Designing an antibody Fv against an Actinomadura DUF1876 protein

The target is a DUF1876 domain-containing protein from Actinomadura: METSYSFTTVRVDPDGTSHISVHLIPDRQMSVYCSDGGHRAQIAFIHAGANVTITPTNPESPTAEDLVTARRLAELFGRYAAEVERLHTLNGTSTPRESAA

The starting Fv, with its heavy chain (HC) and light chain (LC) each numbered sequentially: VH: EVQLQQSGAELVRPGASVKLSCTASGFDISEAQMHWVKQRPEQGLEWIGRIFLFMDDLRYAPKFQDKATITADTSSNTAYLQLSSLTSEDTAVYYCTRVRRTVLGLEIYWGQGTTLTVSS VL: DIQMTQTTSSLSASLGDRVTISCRASQDIRNKLNWYQQKPDGTVKLLIYYASNLASGVPSRFSGSGSGTDYSLTISNLEQEDIATYFCQQTYLGTSTFGGGTKLEIK

The two are predicted to dock like this:
């Protein structure tokens, strides 16, 4: 079944200013890439027509602040995985709520 | 469905150049790694290099850096392998492959191969 | 420059047998190793990736094992369709080399 879904919202204000929101909803079809042994540091997520990359401010010679940023992103995704696990466990062990109607 | 359609057999003279093509259908060539592999009967498989347009990534095995040029054209959804200064050592079947990593694993699709014969 | 060695260049076995094909890397490749099957007509198919993961659509009689520098492909219960040449490939650090191949024949 081909039910891959991610979406991008664009709001254009009357003065022509655009506001873009990208919502990635990963499933089995998401491609994931990380650079490996090359001259550039880069990761990519490709899903449902969305092509998203993350790079340091200087991809070929990352700064000290690029390193800090990369480490914080890794920590953030670790926290995200823990939150997904918490909610999965909670919903898997919860008794469905029934109303006393 | 994914398909890789490679150009037909080539017979060329030593010293010439040739450009082999690999046309993709069922996916956008810029969104995957496209690799080229050489196979001679006595030498087995040799990795030539790869191109991944979305990541601006182009790499060659050291043996092929002065022999091969890998390009791709998104408008025709086609990857190319150009071989220069041909010798009898270049007589081989050349494969293109698509390599794609997903959260579920690795997907690799091989083209049918193009036979190149370098003969006087 | 990582060399991949398959010490057995050809191998003959009977239907129903179990065979093991070895592949050695010149350095640790951190399980970045694929196994491929090439049929006599030239068709190539991925069997195993990341040393031990079975590729989609591949029969469970194929399995991969190993780590570091030493890797193996095991084929259980050989069938006629398994007549092929088997190649290992390392993909460590963005480059790639193949082993020399092991040709399997069934008597």
């Amino acid at each position: 079944m081909e039910t891959s879904y991610s979406f991008t919202t664009v709001r254009v204000d009357p003065d022509g200013t655009s506001h873009i929101s990208v919502h990635l909803i990963p499933d089995r079809q998401m491609s994931v890439y990380c650079s490996d042994g090359g001259h550039r540091a880069q990761i990519a997520f490709i899903h449902a027509g969305a092509n998203v990359t993350i790079t340091p401010t200087n991809p070929e010679s990352p700064t000290a602040e690029d390193l800090v940023t990369a480490r914080r992103l890794a920590e953030l995704f670790g926290r995200y995985a823990a939150e997904v696990e918490r909610l999965h466990t909670l919903n898997g062990t919860s008794t469905p709520r029934e109303s006393a109607a | 469905e994914v398909q890789l359609q490679q150009s037909g057999a080539e017979l060329v003279r030593p010293g010439a150049s040739v450009k082999l093509s690999c046309t993709a259908s069922g996916f956008d060539i810029s969104e995957a790694q496209m690799h080229w592999v050489k196979q001679r009967p006595e030498q087995g498989l040799e990795w030539i290099g790869r191109i991944f347009l979305f990541m601006d990534d182009l790499r060659y095995a050291p043996k092929f850096q002065d022999k091969a040029t890998i390009t791709a054209d998104t408008s025709s959804n086609t990857a190319y392998l150009q071989l220069s200064s041909l010798t009898s050592e270049d007589t081989a079947v050349y494969y293109c492959t698509r390599v794609r990593r997903t959260v579920l694993g690795l997907e690799i699709y091989w083209g049918q191969g193009t036979t190149l014969t370098v003969s006087s | 420059d990582i060399q991949m060695t398959q010490t057995t260049s050809s191998l003959s076995a009977s239907l129903g047998d179990r065979v093991t094909i070895s592949c050695r890397a010149s350095q640790d490749i951190r399980n970045k190793l694929n196994w491929y099957q090439q049929k006599p007509d030239g068709t190539v198919k991925l069997l195993i990736y990341y040393a031990s993961n079975l590729a989609s659509g591949v029969p469970s009689r194929f399995s991969g094992s190993g780590s570091g520098t030493d890797y193996s492909l095991t084929i259980s219960n050989l069938e006629q369709e398994d007549i092929a040449t088997y190649f290992c490939q390392q993909t460590y650090l963005g480059t790639s080399t193949f082993g020399g191949g092991t040709k399997l024949e069934i008597k």

None of these binders was made or assayed; every structure and binding effect is a prediction.

1. What follows from HC F52→I/L104→F, which removes an aromatic ring from CDR-H2 and adds one to CDR-H3? In the starting design, our first reference, HC F52 rests against target Y33 and HC L104 against target R28. Result: The variant ranks about level with the reference, which stays. HC I52 has no lasting contact, while HC F104 reaches target D27 as well as R28. HC F54 now meets target Y33, which may compensate for the missing ring.

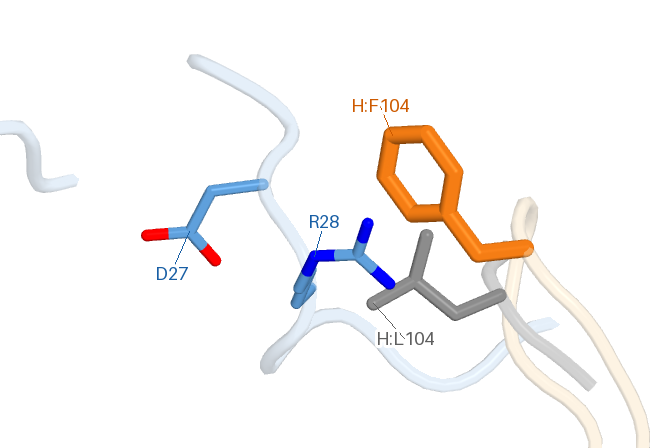
HC L104→F beside target D27 and R28, with the old side chain gray, the new one orange and target residues blue. Each close-up shows one of several predicted models, with close polar atoms joined by dashes; the text goes by what most predictions agree on, which may be fewer bonds.

2. How does CDR-H2 respond to HC F52→W/R59→H? HC F52 lies against target Y33, and HC R59 hydrogen-bonds to the backbone of target D36. Result: The pair underperforms in silico and is dropped. The complex cannot be modelled reliably, so there are no new contacts to read. Tryptophan may be too bulky, or histidine too short to reach the target loop.

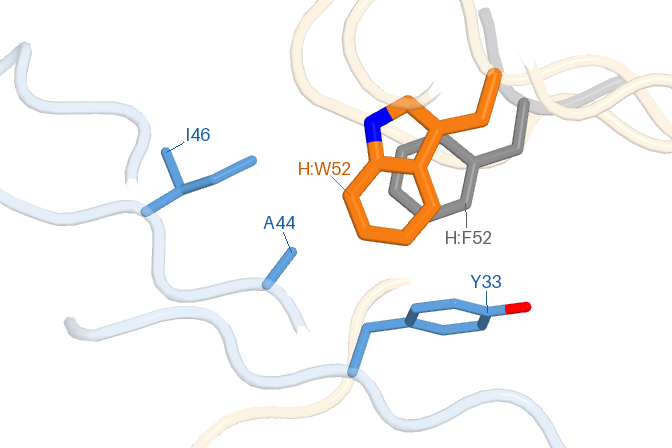
HC F52→W near target Y33, A44 and I46.

3. What about HC R59→W/V103→R? The old arginine bonds to the backbone of target D36; the valine, in CDR-H3, touches target R28 and pairs its backbone with target M30. Result: This variant ranks far lower, and the reference stands. No trustworthy binding geometry emerges. A positive charge beside target R28 could be repelled, and tryptophan may not reproduce the bond to D36, but the two effects cannot be separated.

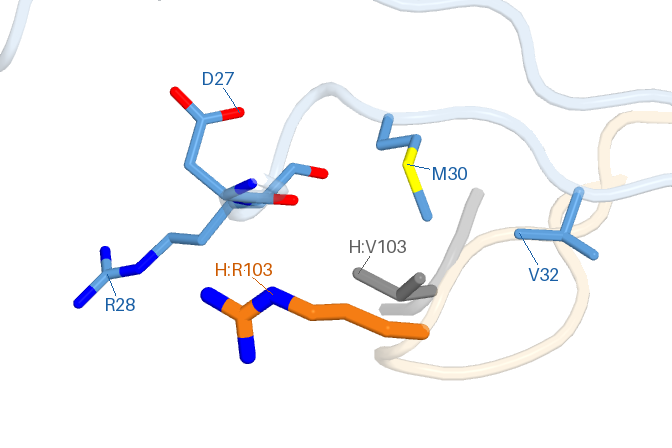
HC V103→R among target D27, R28, M30 and V32.

4. What do the polar swaps HC D28→T/T102→N do? HC D28, in CDR-H1, has no regular partner, and HC T102, in CDR-H3, only grazes target R28, M30, S31 and V32. Result: The ranking hardly moves, and neither edit is kept. HC T28 still lacks a partner, while HC N102 hydrogen-bonds to the backbone of target R28. That bond may do little more than replace one with water.

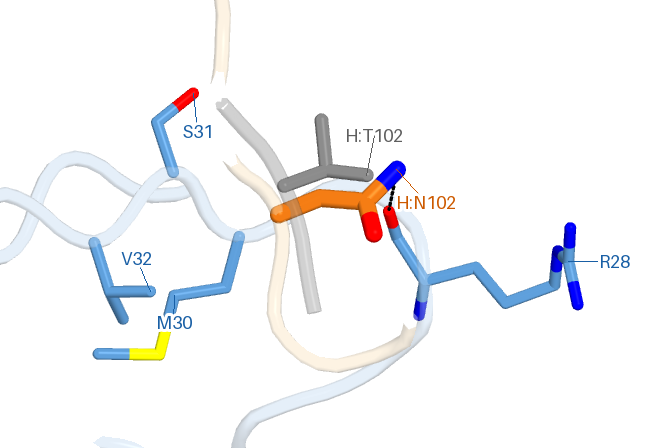
HC T102→N alongside target R28, M30, S31 and V32.

5. What happens when HC R100→S/V103→A shortens two CDR-H3 side chains? HC R100 hydrogen-bonds to target S31 and the backbone of Q29; HC V103 meets target R28 and the backbone of M30. Result: Together the edits are expected to hurt, so they are discarded. The binder's placement is too uncertain to interpret, though serine plausibly cannot span the distance that arginine does.

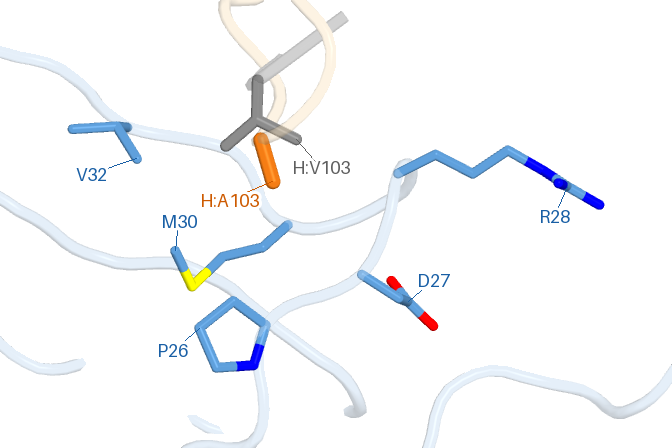
HC V103→A with target P26, D27, R28, M30 and V32.

6. How does HC V103→S/L104→F fare? Both old side chains lean on target R28, and the valine also shares a backbone hydrogen bond with target M30. Result: It ranks neither higher nor lower to any real degree, leaving the reference in place. HC S103 only skims target D27 and M30, while HC F104 stays against R28. A new hydrogen bond from HC D57 to target Y33 may help offset the looser loop.

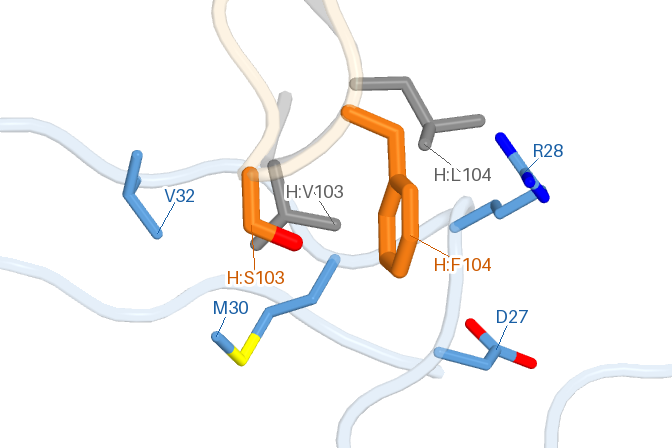
HC V103→S/L104→F near target D27, R28, M30 and V32.

7. What does a charge reversal in CDR-H3 bring, in HC R101→D/T102→N? HC R101 pairs backbone to backbone with target V32, and HC T102 brushes the surrounding stretch. Result: The variant roughly ties with the reference and is not adopted. HC D101 keeps the backbone bond, and HC N102 makes only glancing contact. Since a main-chain bond needs no particular charge, the arginine side chain probably contributes little here.

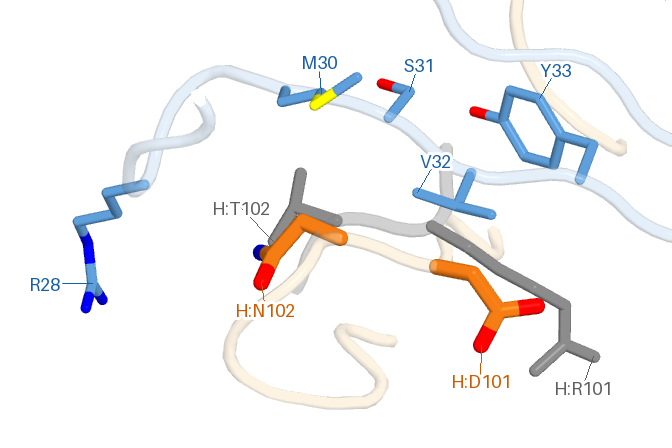
HC R101→D/T102→N along target R28 and M30 to Y33.

8. What if both chains change, with HC V103→F/LC L93→R? HC V103 contacts target R28 and the backbone of M30, while LC L93, in CDR-L3, just reaches target D36 and G37. Result: The ranking is essentially unchanged, and the reference stays. HC F103 settles against target M30 and V32 but gives up the valine's contacts, perhaps an even trade. LC R93 forms no salt bridge with target D36, despite their opposite charges.

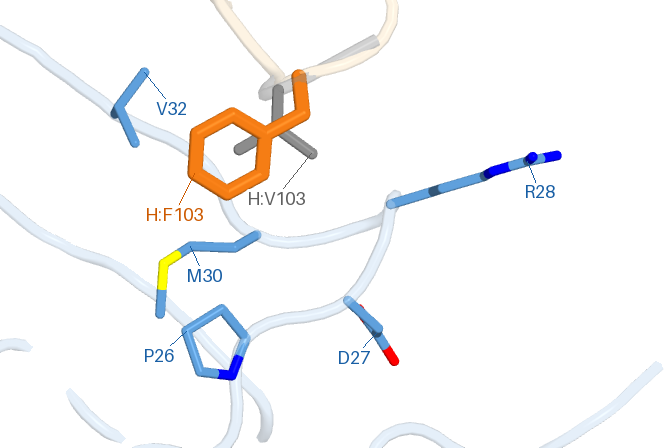
HC V103→F beside target P26, D27, R28, M30 and V32.

9. How do the first CDRs of each chain take HC A32→S/LC K32→Y? The alanine lightly touches target Y33, and the lysine has no persistent contact. Result: The edits are expected neither to help nor to hurt, and are left behind. HC S32 still only grazes target Y33 and LC Y32 finds no partner, so both likely sit too far out for their hydroxyls to matter.

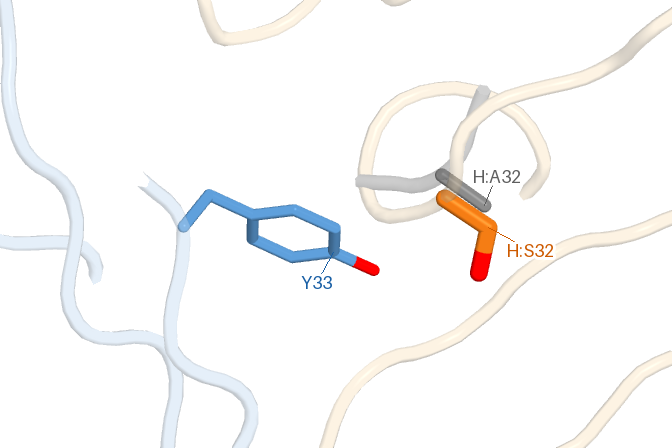
HC A32→S next to target Y33.

10. Where does HC F54→Y/R100→S land? HC F54, in CDR-H2, covers target A44, I46, N51 and T53, and HC R100 hydrogen-bonds to target Q29 and S31. Result: It ranks worse than the reference and is set aside. No dependable model of the complex is available. Variant 5 also carries HC S100 and also falls, which casts suspicion on losing the arginine, although each has a second edit.

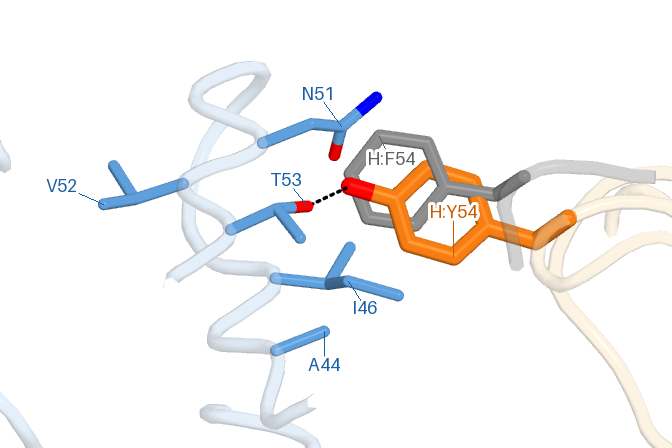
HC F54→Y facing target A44, I46, N51, V52 and T53.

11. What comes of HC R101→I/L104→Y in CDR-H3? HC R101 holds target V32 through its backbone, and HC L104 lies against target R28. Result: The variant outperforms the reference in silico and takes its place. HC I101 keeps the backbone bond and adds side-chain contact with target Y33, HC Y104 spans target D27 and R28, and HC R59 gains a salt bridge with target D36. Isoleucine suits an extended backbone and offers the target's ring a nonpolar surface. That is a plausible source of the gain, but neither edit is tried alone.

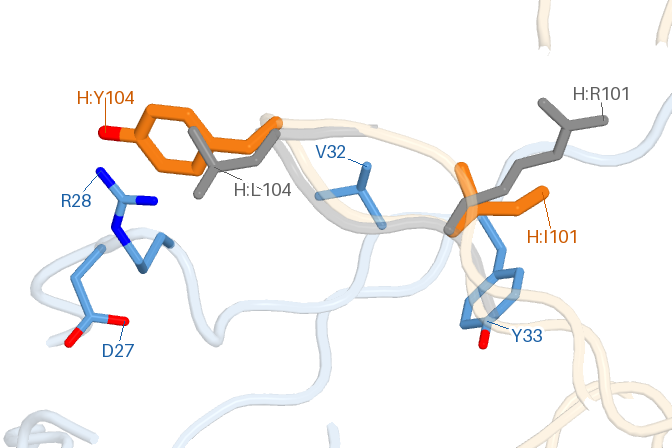
HC R101→I/L104→Y with target D27, R28, V32 and Y33.

12. What does extra hydrophobic bulk do in HC M55→F/T102→L? In the new reference, HC M55 of CDR-H2 touches target Y33, Q42, I43 and A44, with a backbone hydrogen bond to Q42; HC T102 skims target R28 and M30 to V32. Result: The two designs rank about equally, so the reference holds. HC F55 extends the methionine's footprint to target C34 and S35, and HC L102 meets target Q29. The contacts do not explain why this broader coverage brings no gain.

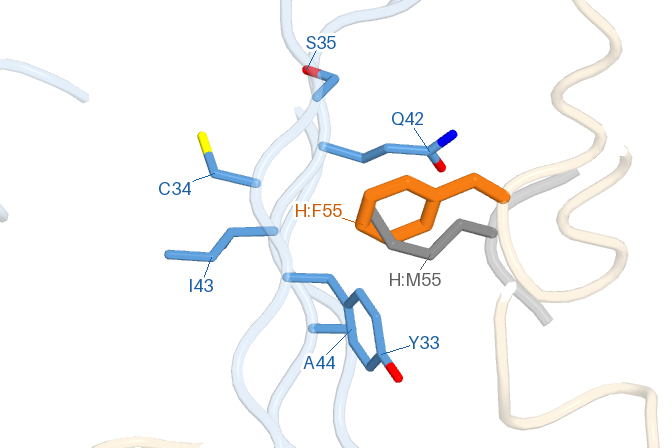
HC M55→F amid target Y33 to S35 and Q42 to A44.

13. How does HC L58→Y/T102→V compare? HC L58, in CDR-H2, makes no consistent contact, and HC T102 sits loosely by target R28 and M30 to V32. Result: There is no real change in rank, and neither edit goes forward. HC Y58 remains unengaged, while HC V102 rests on target M30. Gains and losses elsewhere may cancel: HC D57 bonds to target Y33, for example, but HC R50 loses its salt bridge with target D36.

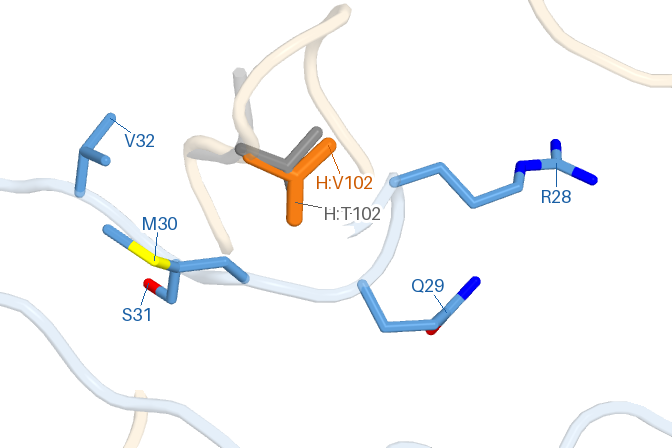
HC T102→V beside target R28 to V32.

14. What is the effect of HC R50→Y/F54→S in CDR-H2? HC R50 forms a salt bridge with target D36, and HC F54 lies across target A44, I46, N51 and T53. Result: The variant performs on a par with the reference, which is retained. HC S54 scarcely reaches target I46 and N51, and both HC 50 and HC 59 lose their salt bridges to D36. New hydrogen bonds, from HC Y50 to target Y33 and from the LC L93 backbone to target D36, may make up the difference.

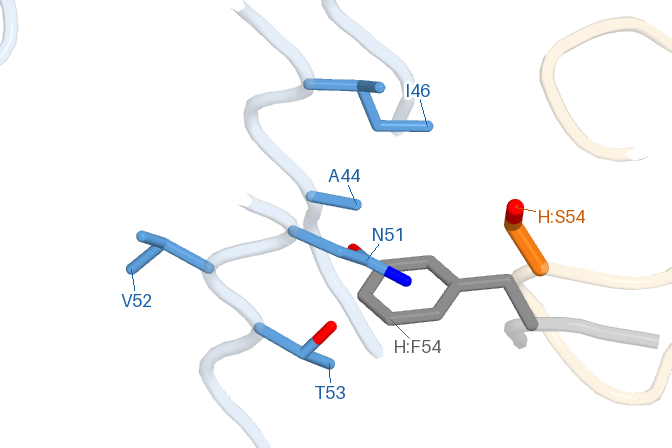
HC F54→S opposite target A44, I46, N51, V52 and T53.

15. What happens around target Y33 with HC Q33→I/M55→F? HC Q33, in CDR-H1, touches that ring, as does HC M55, which also contacts target Q42 to A44. Result: This pair ranks higher and becomes the reference. HC I33 stays on the ring; HC F55 adds target C34 and S35 but loses I43 and the backbone bond to Q42. A less polar setting likely suits target Y33. Since HC F55 brings no gain in variant 12, the isoleucine or the combination may be responsible.

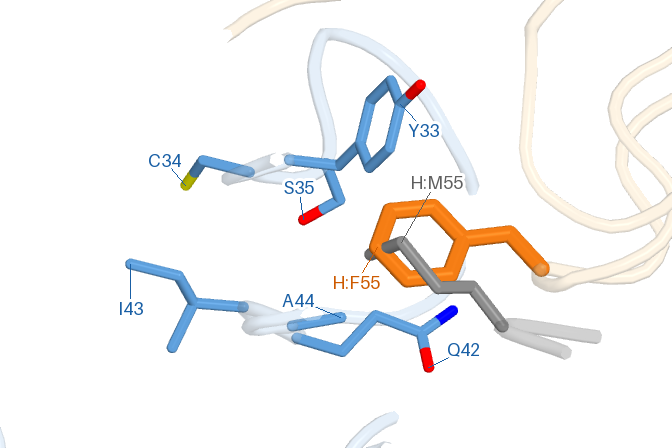
HC M55→F with target Y33, C34, S35, Q42, I43 and A44.

16. What does HC T102→L/Y104→L do, enlarging one CDR-H3 residue and returning another to its starting identity? HC T102 brushes target R28 and M30 to V32, while HC Y104 lies over target D27 and R28. Result: The edits are expected to help, and both enter the reference. HC L102 sits against target Q29, and HC L104 keeps only a faint touch on R28, so the ring appears dispensable. HC L102 makes the same contact in variant 12 without a gain, so any benefit from it may depend on the other residues present.

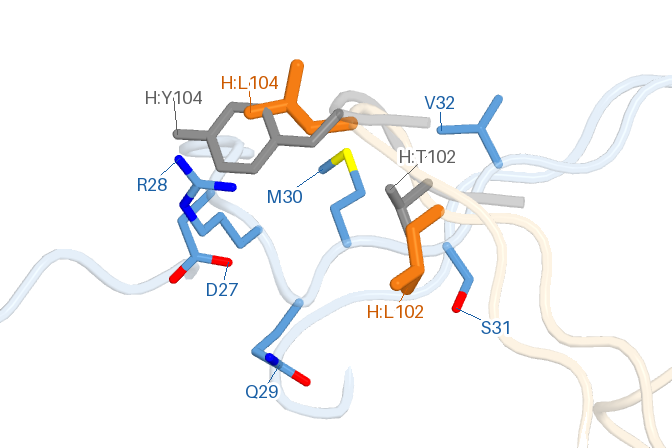
HC T102→L/Y104→L along target D27 to V32.

17. How do two tyrosines fit, in HC I33→Y/R59→Y? HC I33 contacts target Y33, and HC R59 hydrogen-bonds to the backbone of target D36. Result: The variant underperforms in silico, and the reference is unchanged. HC Y33 still meets the target's ring, but HC Y59 trades the hydrogen bond for contact with target H39, and HC F54 leaves target A44. These losses may outweigh a new backbone bond between LC G94 and target D36.

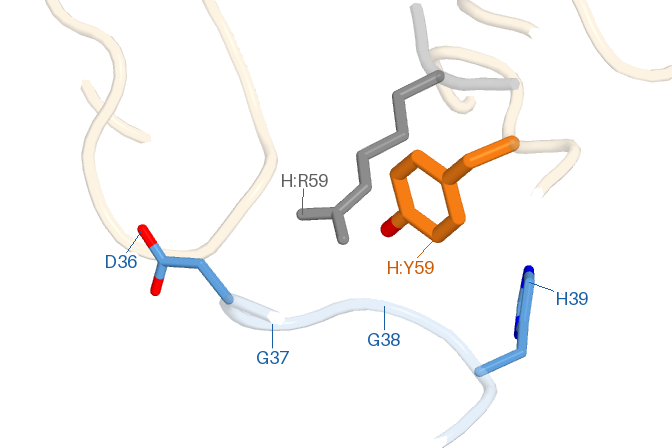
HC R59→Y near target D36, G37, G38 and H39.

18. What do the aliphatic replacements HC A32→V/F54→L bring? HC A32 is just within reach of target Y33, and HC F54 covers target A44, I46 and N51. Result: The variant ranks better and replaces the reference. HC V32 still only grazes target Y33, and HC L54 narrows its contact to target I46. The contacts do not account for the gain; a better fit within the binder's own loops is one possibility.

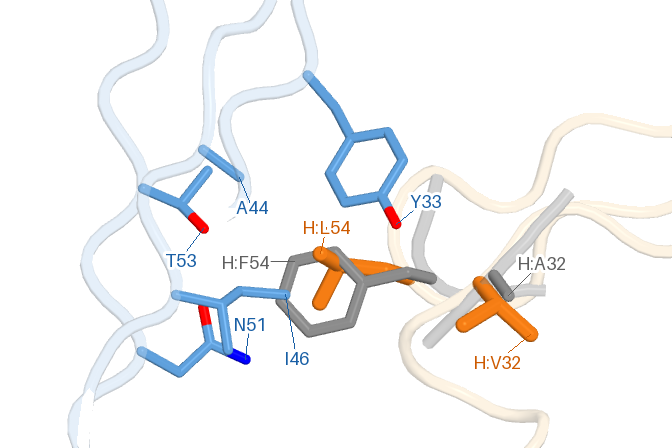
HC A32→V/F54→L with target Y33, A44, I46, N51 and T53.

Variant 18 is the best design overall, ranking far higher than the start with a confidently predicted interface. It carries HC A32→V/Q33→I/F54→L/M55→F/R101→I/T102→L and an unchanged LC: VH: EVQLQQSGAELVRPGASVKLSCTASGFDISEVIMHWVKQRPEQGLEWIGRIFLLFDDLRYAPKFQDKATITADTSSNTAYLQLSSLTSEDTAVYYCTRVRILVLGLEIYWGQGTTLTVSS VL: DIQMTQTTSSLSASLGDRVTISCRASQDIRNKLNWYQQKPDGTVKLLIYYASNLASGVPSRFSGSGSGTDYSLTISNLEQEDIATYFCQQTYLGTSTFGGGTKLEIK

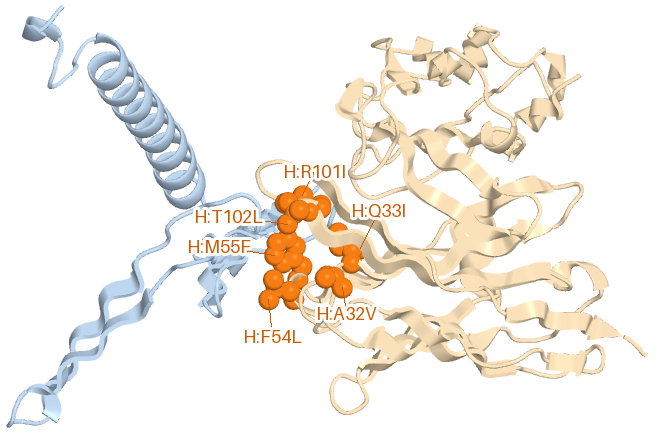
The whole final complex, with the target pale blue, the binder pale orange and side chains that differ from the start as orange spheres.

What, then, does this target want? The predictions favor a heavy-chain interface that surrounds target Y33 with nonpolar side chains: isoleucine at HC 33 and 101, and phenylalanine at HC 52 and 55. HC F55 also spreads over target C34, S35 and Q42 to A44, while HC L54 and E31 cover target I46. In CDR-H3 they favor a hydrophobic run, with HC I101 and V103 pairing their backbones with target V32 and M30, and HC L102 resting on target Q29.

They also favor keeping the long hydrogen-bond donors at either side: HC R59 for the backbone of target D36, and HC R100 for target Q29 and S31. Every variant that replaces either arginine ranks lower. Tryptophan at HC 52, tyrosine at HC 33 or 54, and arginine or alanine at HC 103 appear only in those same variants, so they merit caution without being proven culprits. HC 104 needs no ring, and the peripheral LC edits show no predicted benefit. Because all edits come in pairs, these preferences are firmer for combinations than for any single residue.